# Reading the interface between a minibinder and toxin RelG

The target, the bacterial toxin RelG: MEVTYRFLVPEPVARKIAAYDKSVRKMLEKYIQKHLVDAEDPRVFGKALKYQHIGLWRYRVGDYRLLVEINDHQLVIIAVDFAHRSEIYK

The starting minibinder, 89 residues long: MIKEVEKEVKVDGEIKKVKVVYDTDTDKVDIYVNGKKVKAKLIPPPKPGVRLYLIEVETKKGKAYLWKFLFIDKNNNIDPPGFLFYALR

The site on RelG combines a strand, around Arg6 to Leu8, with helices carrying nonpolar residues (Ala14, Ile17, Ala18, Ile32) and basic ones (Arg15, Lys22, Arg25). All structures and outcomes here are computed, and none comes from an experiment. Each variant mutates the binder, starting from the best design so far.

## p.Asp12Glu, p.Pro44Glu and p.Lys47Asp

Binder Asp12 forms a salt bridge with RelG Arg6, and Pro44's backbone hydrogen-bonds to RelG Arg15. Binder Lys47 contacts RelG Ala19 and Asp21, near Arg25. What happens with acids at all three positions?

Prediction: The variant scores level with the start, which stays. Glu12 keeps the bridge, Glu44 only grazes Arg15, and Asp47 has no lasting contact, suggesting that the lost interactions matter little.

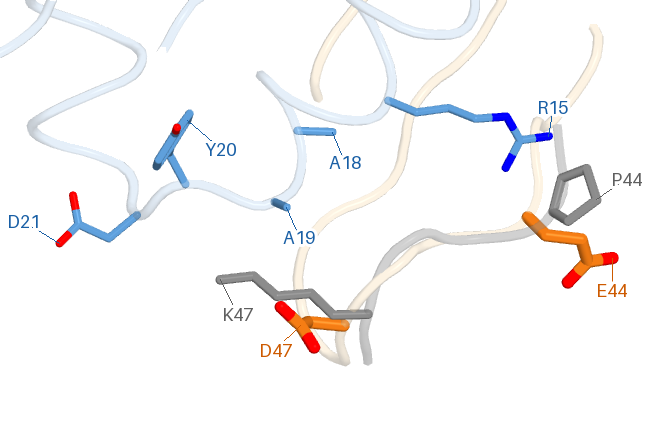
Binder p.Lys47Asp and p.Pro44Glu near RelG Arg15, Ala19 and Asp21, with old side chains gray, new ones orange and target residues blue. Only one of the repeated predictions is pictured each time, with dashes for its possible hydrogen bonds; the text goes by what most predictions agree on, which may be fewer bonds.

## p.Lys7Ala and p.Pro46Glu

Binder Lys7 has no regular partner on RelG, while Pro46, in a loop, rests against RelG Ala18 and Ala19. How do alanine and glutamate compare?

Prediction: This is a better predicted binder, and both mutations carry forward. Neither new residue holds a target contact, but binder Phe83, Phe85 and Tyr86 gain contacts with RelG Ile32, Leu28 and Phe7, respectively. The binder may settle differently, though neither mutation can be credited alone.

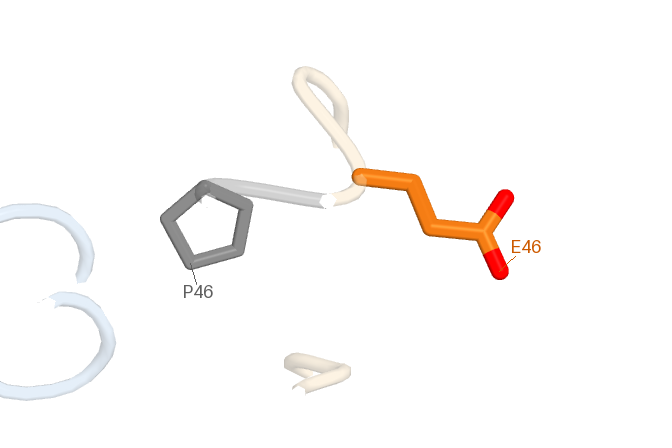
Binder p.Pro46Glu, with the old binder laid onto the new pose and no RelG residue near enough to draw.

## p.Val50Ile

Val50, on a binder strand, touches RelG Ala18. Does one more carbon matter?

Prediction: The variant scores about the same and is set aside. Isoleucine touches the same alanine, apparently doing the same job.

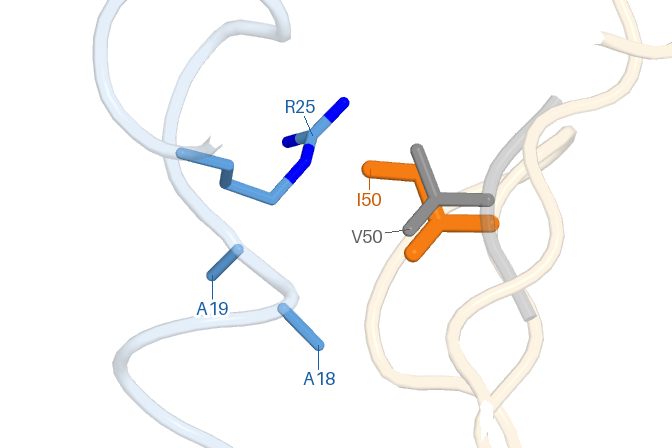
Binder p.Val50Ile beside RelG Ala18, Ala19 and Arg25.

## p.Pro45Asp and p.Trp67Val

Binder Pro45 brushes RelG Arg15. Trp67, on a binder strand, lies against RelG Val9, Glu11 and Ala14 and hydrogen-bonds to Val9's backbone. What do aspartate and valine do here?

Prediction: The pair is predicted to destabilize the complex greatly and is dropped. No reliable bound arrangement emerges. Valine lacks tryptophan's broad ring and side-chain hydrogen-bond donor, a likely cause, although Asp45 may contribute.

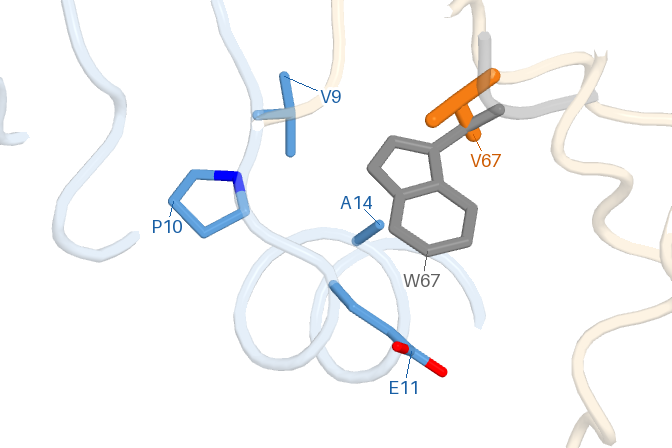
Binder p.Trp67Val beside RelG Val9, Glu11 and Ala14.

## p.Lys61Glu

Lys61, in a binder loop, sits near the similarly positive RelG Arg6. What does reversing its charge do?

Prediction: Modelled binding is essentially unchanged, so lysine stays. Glu61 does bridge to Arg6, but a surface ion pair may gain little over contact with water.

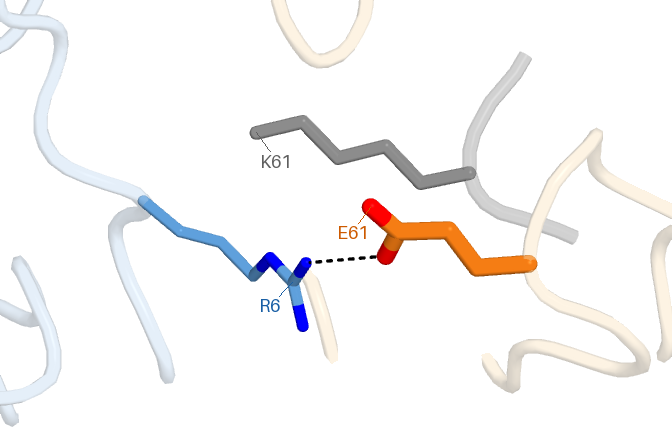
Binder p.Lys61Glu beside RelG Arg6.

## p.Asp12Ser and p.Lys61Thr

Binder Asp12 pairs with RelG Arg6, with Lys61 nearby. What if both become neutral?

Prediction: The variant scores on a par with the best design so far and is not kept. Neither new residue keeps a target contact, so these charges appear to have little net effect.

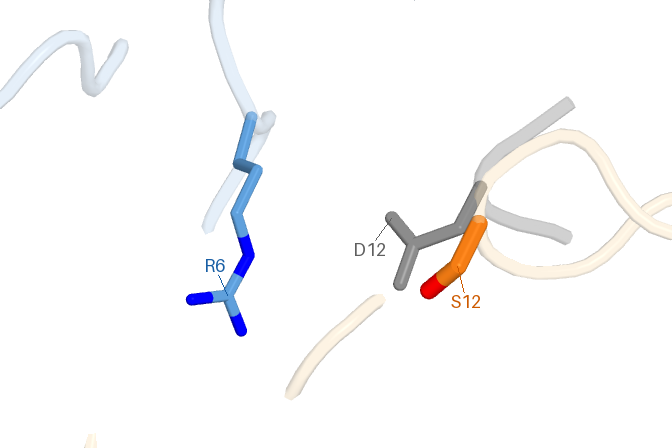
Binder p.Asp12Ser beside RelG Arg6.

## p.Phe71Asp

Phe71, on a binder strand, leans on RelG Lys22 and Arg25. How does a small acid compare with the ring?

Prediction: The mutation is predicted to stabilize the complex and carries forward. Asp71 still touches Lys22 and forms a salt bridge with Arg25. A negative charge probably complements this basic stretch of helix better than a nonpolar ring does.

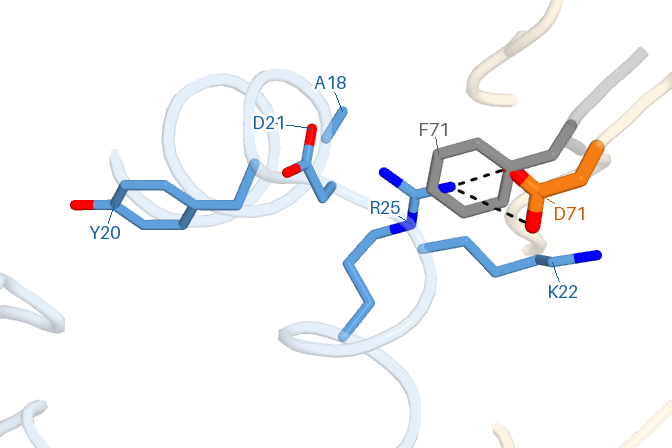
Binder p.Phe71Asp near RelG Asp21, Lys22 and Arg25.

## p.Thr59Glu, p.Phe69Gln and p.Asp79Trp

Binder Thr59 skims RelG Arg6, Phe69 covers RelG Ile17, Ala18 and Arg25, and Asp79 bridges to RelG Lys22. What follows from changing all three?

Prediction: This is a far poorer predicted binder, with no dependable placement on RelG, and it is discarded. Gln69 makes a nonpolar contact polar and Trp79 removes a charge partner, so either could be responsible, as could the combination with Glu59.

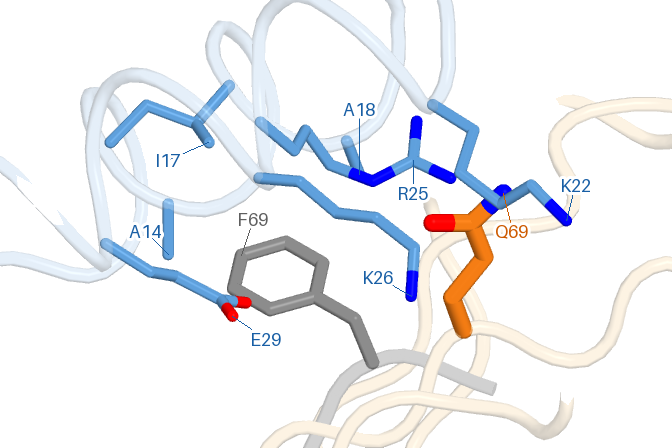
Binder p.Phe69Gln, laid onto the earlier design's pose, near RelG Ile17, Ala18 and Arg25.

## p.Phe69Asp and p.Asp79Ser

Binder Phe69 again starts against RelG Ile17, Ala18 and Arg25, and Asp79 against RelG Lys22. How do aspartate and serine fare?

Prediction: The variant scores far below the best design so far and is dropped. Its bound position is uncertain. Burying a charge against Ile17 and Ala18 is plausibly costly, though that effect cannot be separated from losing Asp79.

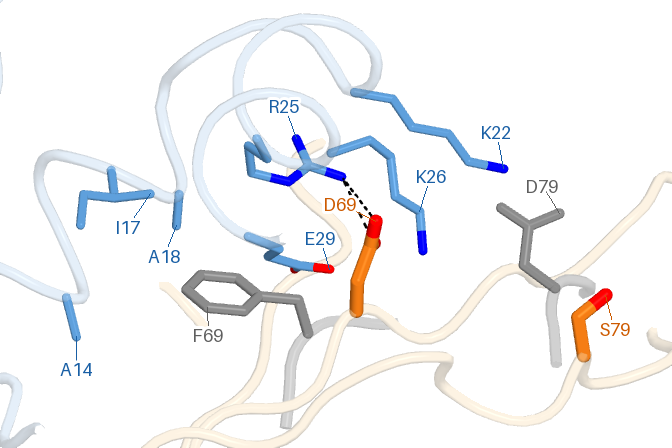
Binder p.Phe69Asp and p.Asp79Ser near RelG Ile17, Ala18, Lys22 and Arg25.

## p.Phe69Ile

What if binder Phe69 alone changes, offering RelG Ile17, Ala18 and Arg25 a branched hydrocarbon?

Prediction: Expected binding is about the same, and the mutation is not adopted. Ile69 retains Ala18 and Arg25 but loses Ile17. The position seems to need nonpolar character more than an aromatic ring.

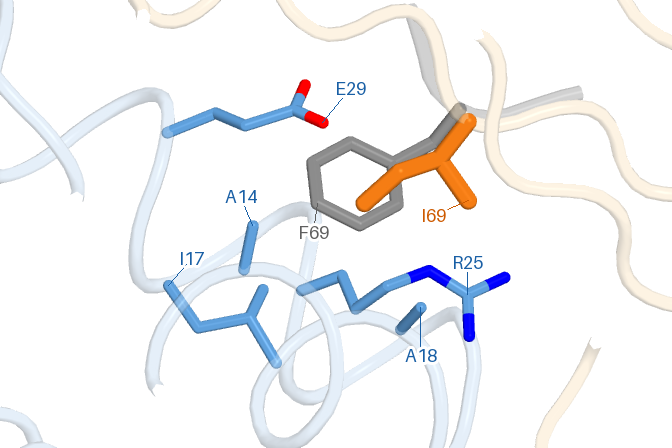
Binder p.Phe69Ile beside RelG Ile17, Ala18 and Arg25.

## p.Trp67Leu, p.Phe83His and p.Phe85Lys

Binder Trp67 meets RelG Val9, Glu11 and Ala14. In a binder loop, Phe83 touches RelG Glu29, Ile32 and Gln33, while Phe85 nestles among RelG Phe7, Val9, Leu28, Glu29 and Ile32. What does replacing these residues do?

Prediction: The mutations are predicted to destabilize the complex severely and are left behind. No convincing pose remains. Lost nonpolar surface and a lysine facing a greasy patch are likely reasons, but their shares are unknown.

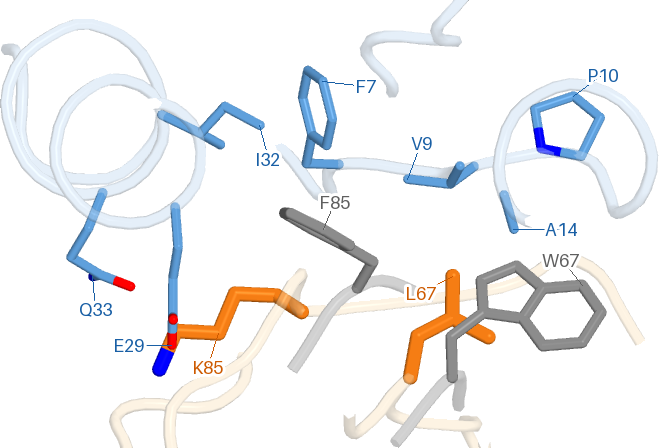
Binder p.Phe85Lys and p.Trp67Leu near RelG Phe7, Val9, Ala14 and Ile32.

## p.Pro44Leu and p.Leu88Lys

Binder Pro44 now only grazes RelG Arg15. Binder Leu88 touches RelG Leu8 and Pro10 and pairs with Val9 backbone to backbone. How do leucine and lysine fit?

Prediction: The variant is a comparable predicted binder and is not retained. Leu44 rests on Arg15, while Lys88 preserves the old contacts and reaches RelG Ile78. Lysine's long hydrocarbon stem may stand in for leucine.

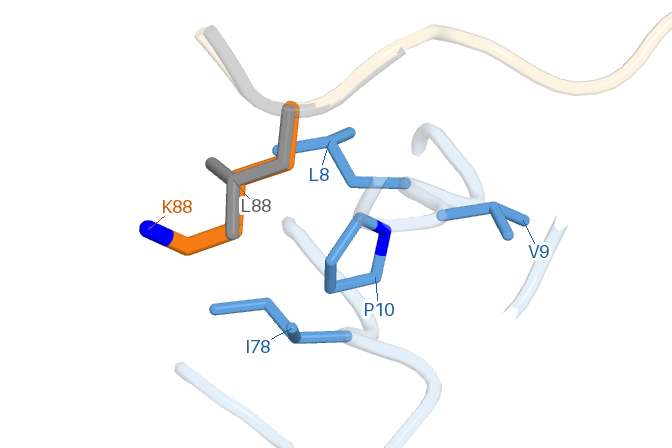
Binder p.Leu88Lys beside RelG Leu8, Val9, Pro10 and Ile78.

## p.Asp12Ser, p.Phe85Ser and p.Leu88Phe

Binder Asp12 bridges to RelG Arg6, Phe85 fills the patch around RelG Val9 and Ile32, and Leu88 lies along RelG Leu8 to Pro10. What comes of two serines and a phenylalanine?

Prediction: A much poorer predicted binder results, and it is discarded. Ser12 loses the bridge, Ser85 holds only RelG Phe7, and Phe88 makes glancing contact. Since Ser12 was tolerated in an earlier variant, losing the ring at 85 is the leading suspect, though it is not isolated.

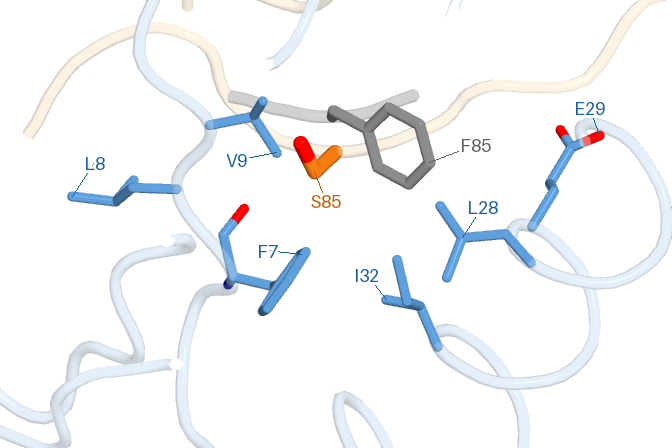
Binder p.Phe85Ser among RelG Phe7, Val9, Leu28 and Ile32.

## p.Leu52Asp

Leu52, on a binder strand, presses against RelG Ala14 and Arg15. Does an acid suit this spot?

Prediction: The variant scores far below the best design so far, so leucine stays. Asp52 forms no bridge with Arg15 and merely brushes RelG Ala18. This part of the helix apparently needs nonpolar cover, despite its arginine.

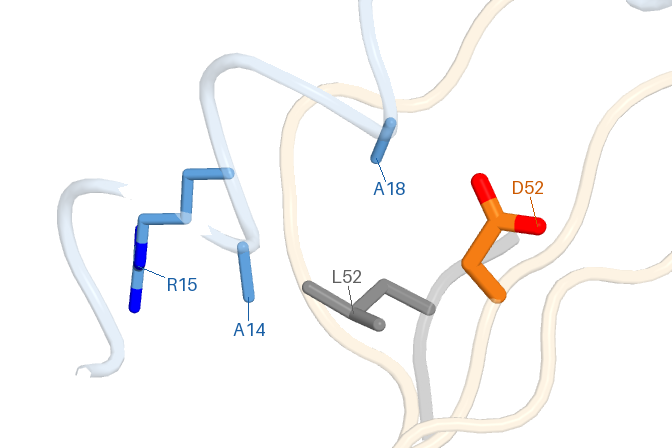
Binder p.Leu52Asp beside RelG Ala14, Arg15 and Ala18.

## p.Phe69Leu, p.Tyr86Phe and p.Leu88Phe

Binder Phe69 covers RelG Ile17, Ala18 and Arg25. Binder Tyr86 touches RelG Arg6 and Leu8 and makes backbone hydrogen bonds with Phe7 and Val9, while Leu88 adjoins RelG Leu8 to Pro10. What do three nonpolar replacements do?

Prediction: Together they are predicted to stabilize the complex, and all carry forward. Leu69 keeps Ala18, Phe86 keeps Arg6 and the backbone bonds, and Phe88 only skims the target. Elsewhere, binder Lys10 bridges to RelG Asp38 and Phe83 reaches RelG Phe7. The mutated residues' own contacts do not explain the gain.

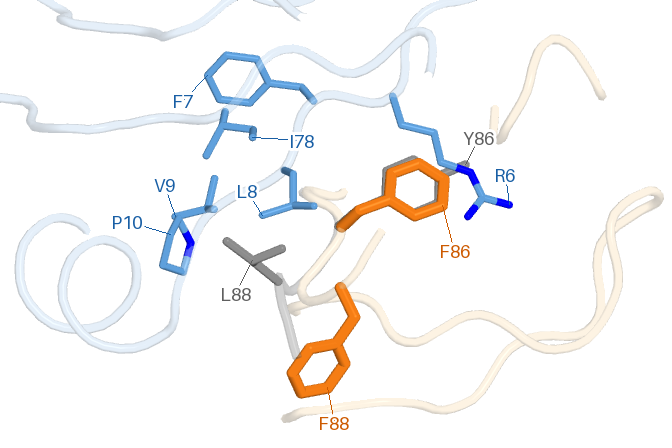
Binder p.Tyr86Phe and p.Leu88Phe along RelG Arg6 to Pro10.

## p.Gly13Leu, p.Thr59Gln and p.Arg89His

In the binder's loops, Gly13 and Thr59 lightly touch RelG Thr4 and Arg6, respectively, and Arg89 hydrogen-bonds to RelG Gln74. How do these positions respond?

Prediction: The variant is a far poorer predicted binder and is dropped. Leu13 settles on Thr4, Gln59 has no lasting contact, and His89 loses Gln74. That lost bond, or loop strain from replacing glycine, may contribute, but the contacts do not clearly explain so large a fall.

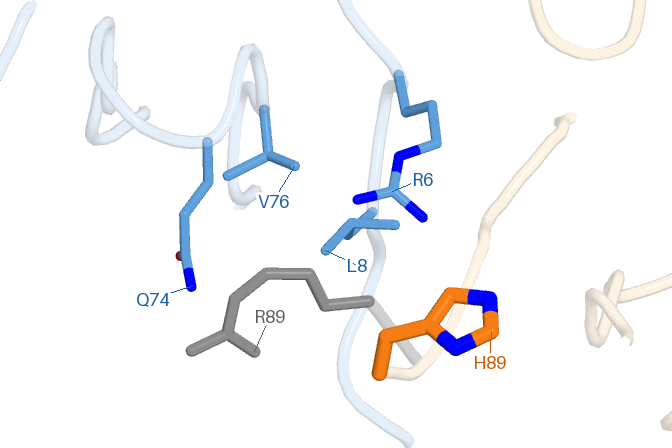
Binder p.Arg89His near RelG Arg6, Leu8, Gln74 and Val76.

## p.Phe85Arg, p.Phe86Leu and p.Ala87Leu

Binder Phe85 contacts RelG Phe7, Val9, Ile17, Glu29 and Ile32. Binder Phe86 pairs with RelG's backbone at Phe7 and Val9, and Ala87 grazes RelG Leu8 and Val9. What happens when this whole stretch changes?

Prediction: It scores below the best design so far and is not kept. Arg85 bridges to Glu29 and Leu87 meets Val9, but Leu86 loses the backbone bonds. The new ion pair probably cannot repay those bonds and the ring's nonpolar contacts.

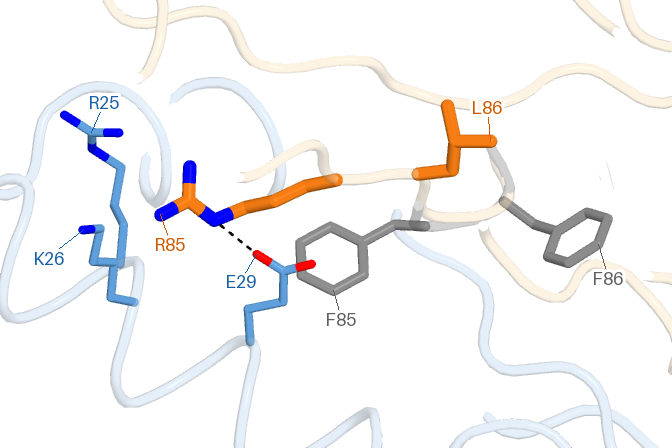
Binder p.Phe85Arg and p.Phe86Leu near RelG Arg25, Lys26 and Glu29, with the old binder laid onto the new pose.

## The best design overall

Its sequence is: MIKEVEAEVKVDGEIKKVKVVYDTDTDKVDIYVNGKKVKAKLIPPEKPGVRLYLIEVETKKGKAYLWKLLDIDKNNNIDPPGFLFFAFR

It carries p.Lys7Ala, p.Pro46Glu, p.Phe69Leu, p.Phe71Asp, p.Tyr86Phe and p.Leu88Phe. It is a far better predicted binder than the start, with a confidently modelled interface. In this complex, binder Glu46 also forms a salt bridge with RelG Arg15, a contact absent when that mutation first appears.

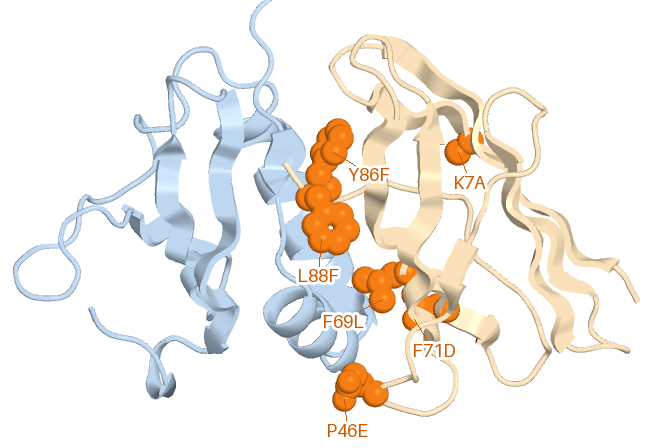
The whole final complex, with RelG pale blue, the binder pale orange and side chains that differ from the start as orange spheres.

## What RelG wants from a binder

The predictions favor a nonpolar core. Binder Leu52 covers RelG Ala14 and Arg15, and position 69 accepts phenylalanine, isoleucine or leucine against RelG Ala18. Binder Trp67 offers a ring and a hydrogen bond to RelG Val9's backbone, while Phe83 and Phe85 cover the patch around RelG Phe7 and Ile32. Binder position 86, as tyrosine or phenylalanine, pairs with the target's backbone. The evidence for these aromatic residues comes from combined mutations.

Beside that core, the predictions favor an acid at binder position 71, facing RelG Lys22 and Arg25, perhaps supported by Asp79. They are largely indifferent to the charge changes tried at binder positions 12, 44, 47 and 61.

They disfavor variants with polar or charged residues at binder positions 52, 69 or 85, or smaller side chains at 67, and they counsel caution in changing Gly13, Thr59 and Arg89 together. Above all, they argue against trading nonpolar contacts in the core for a possible salt bridge.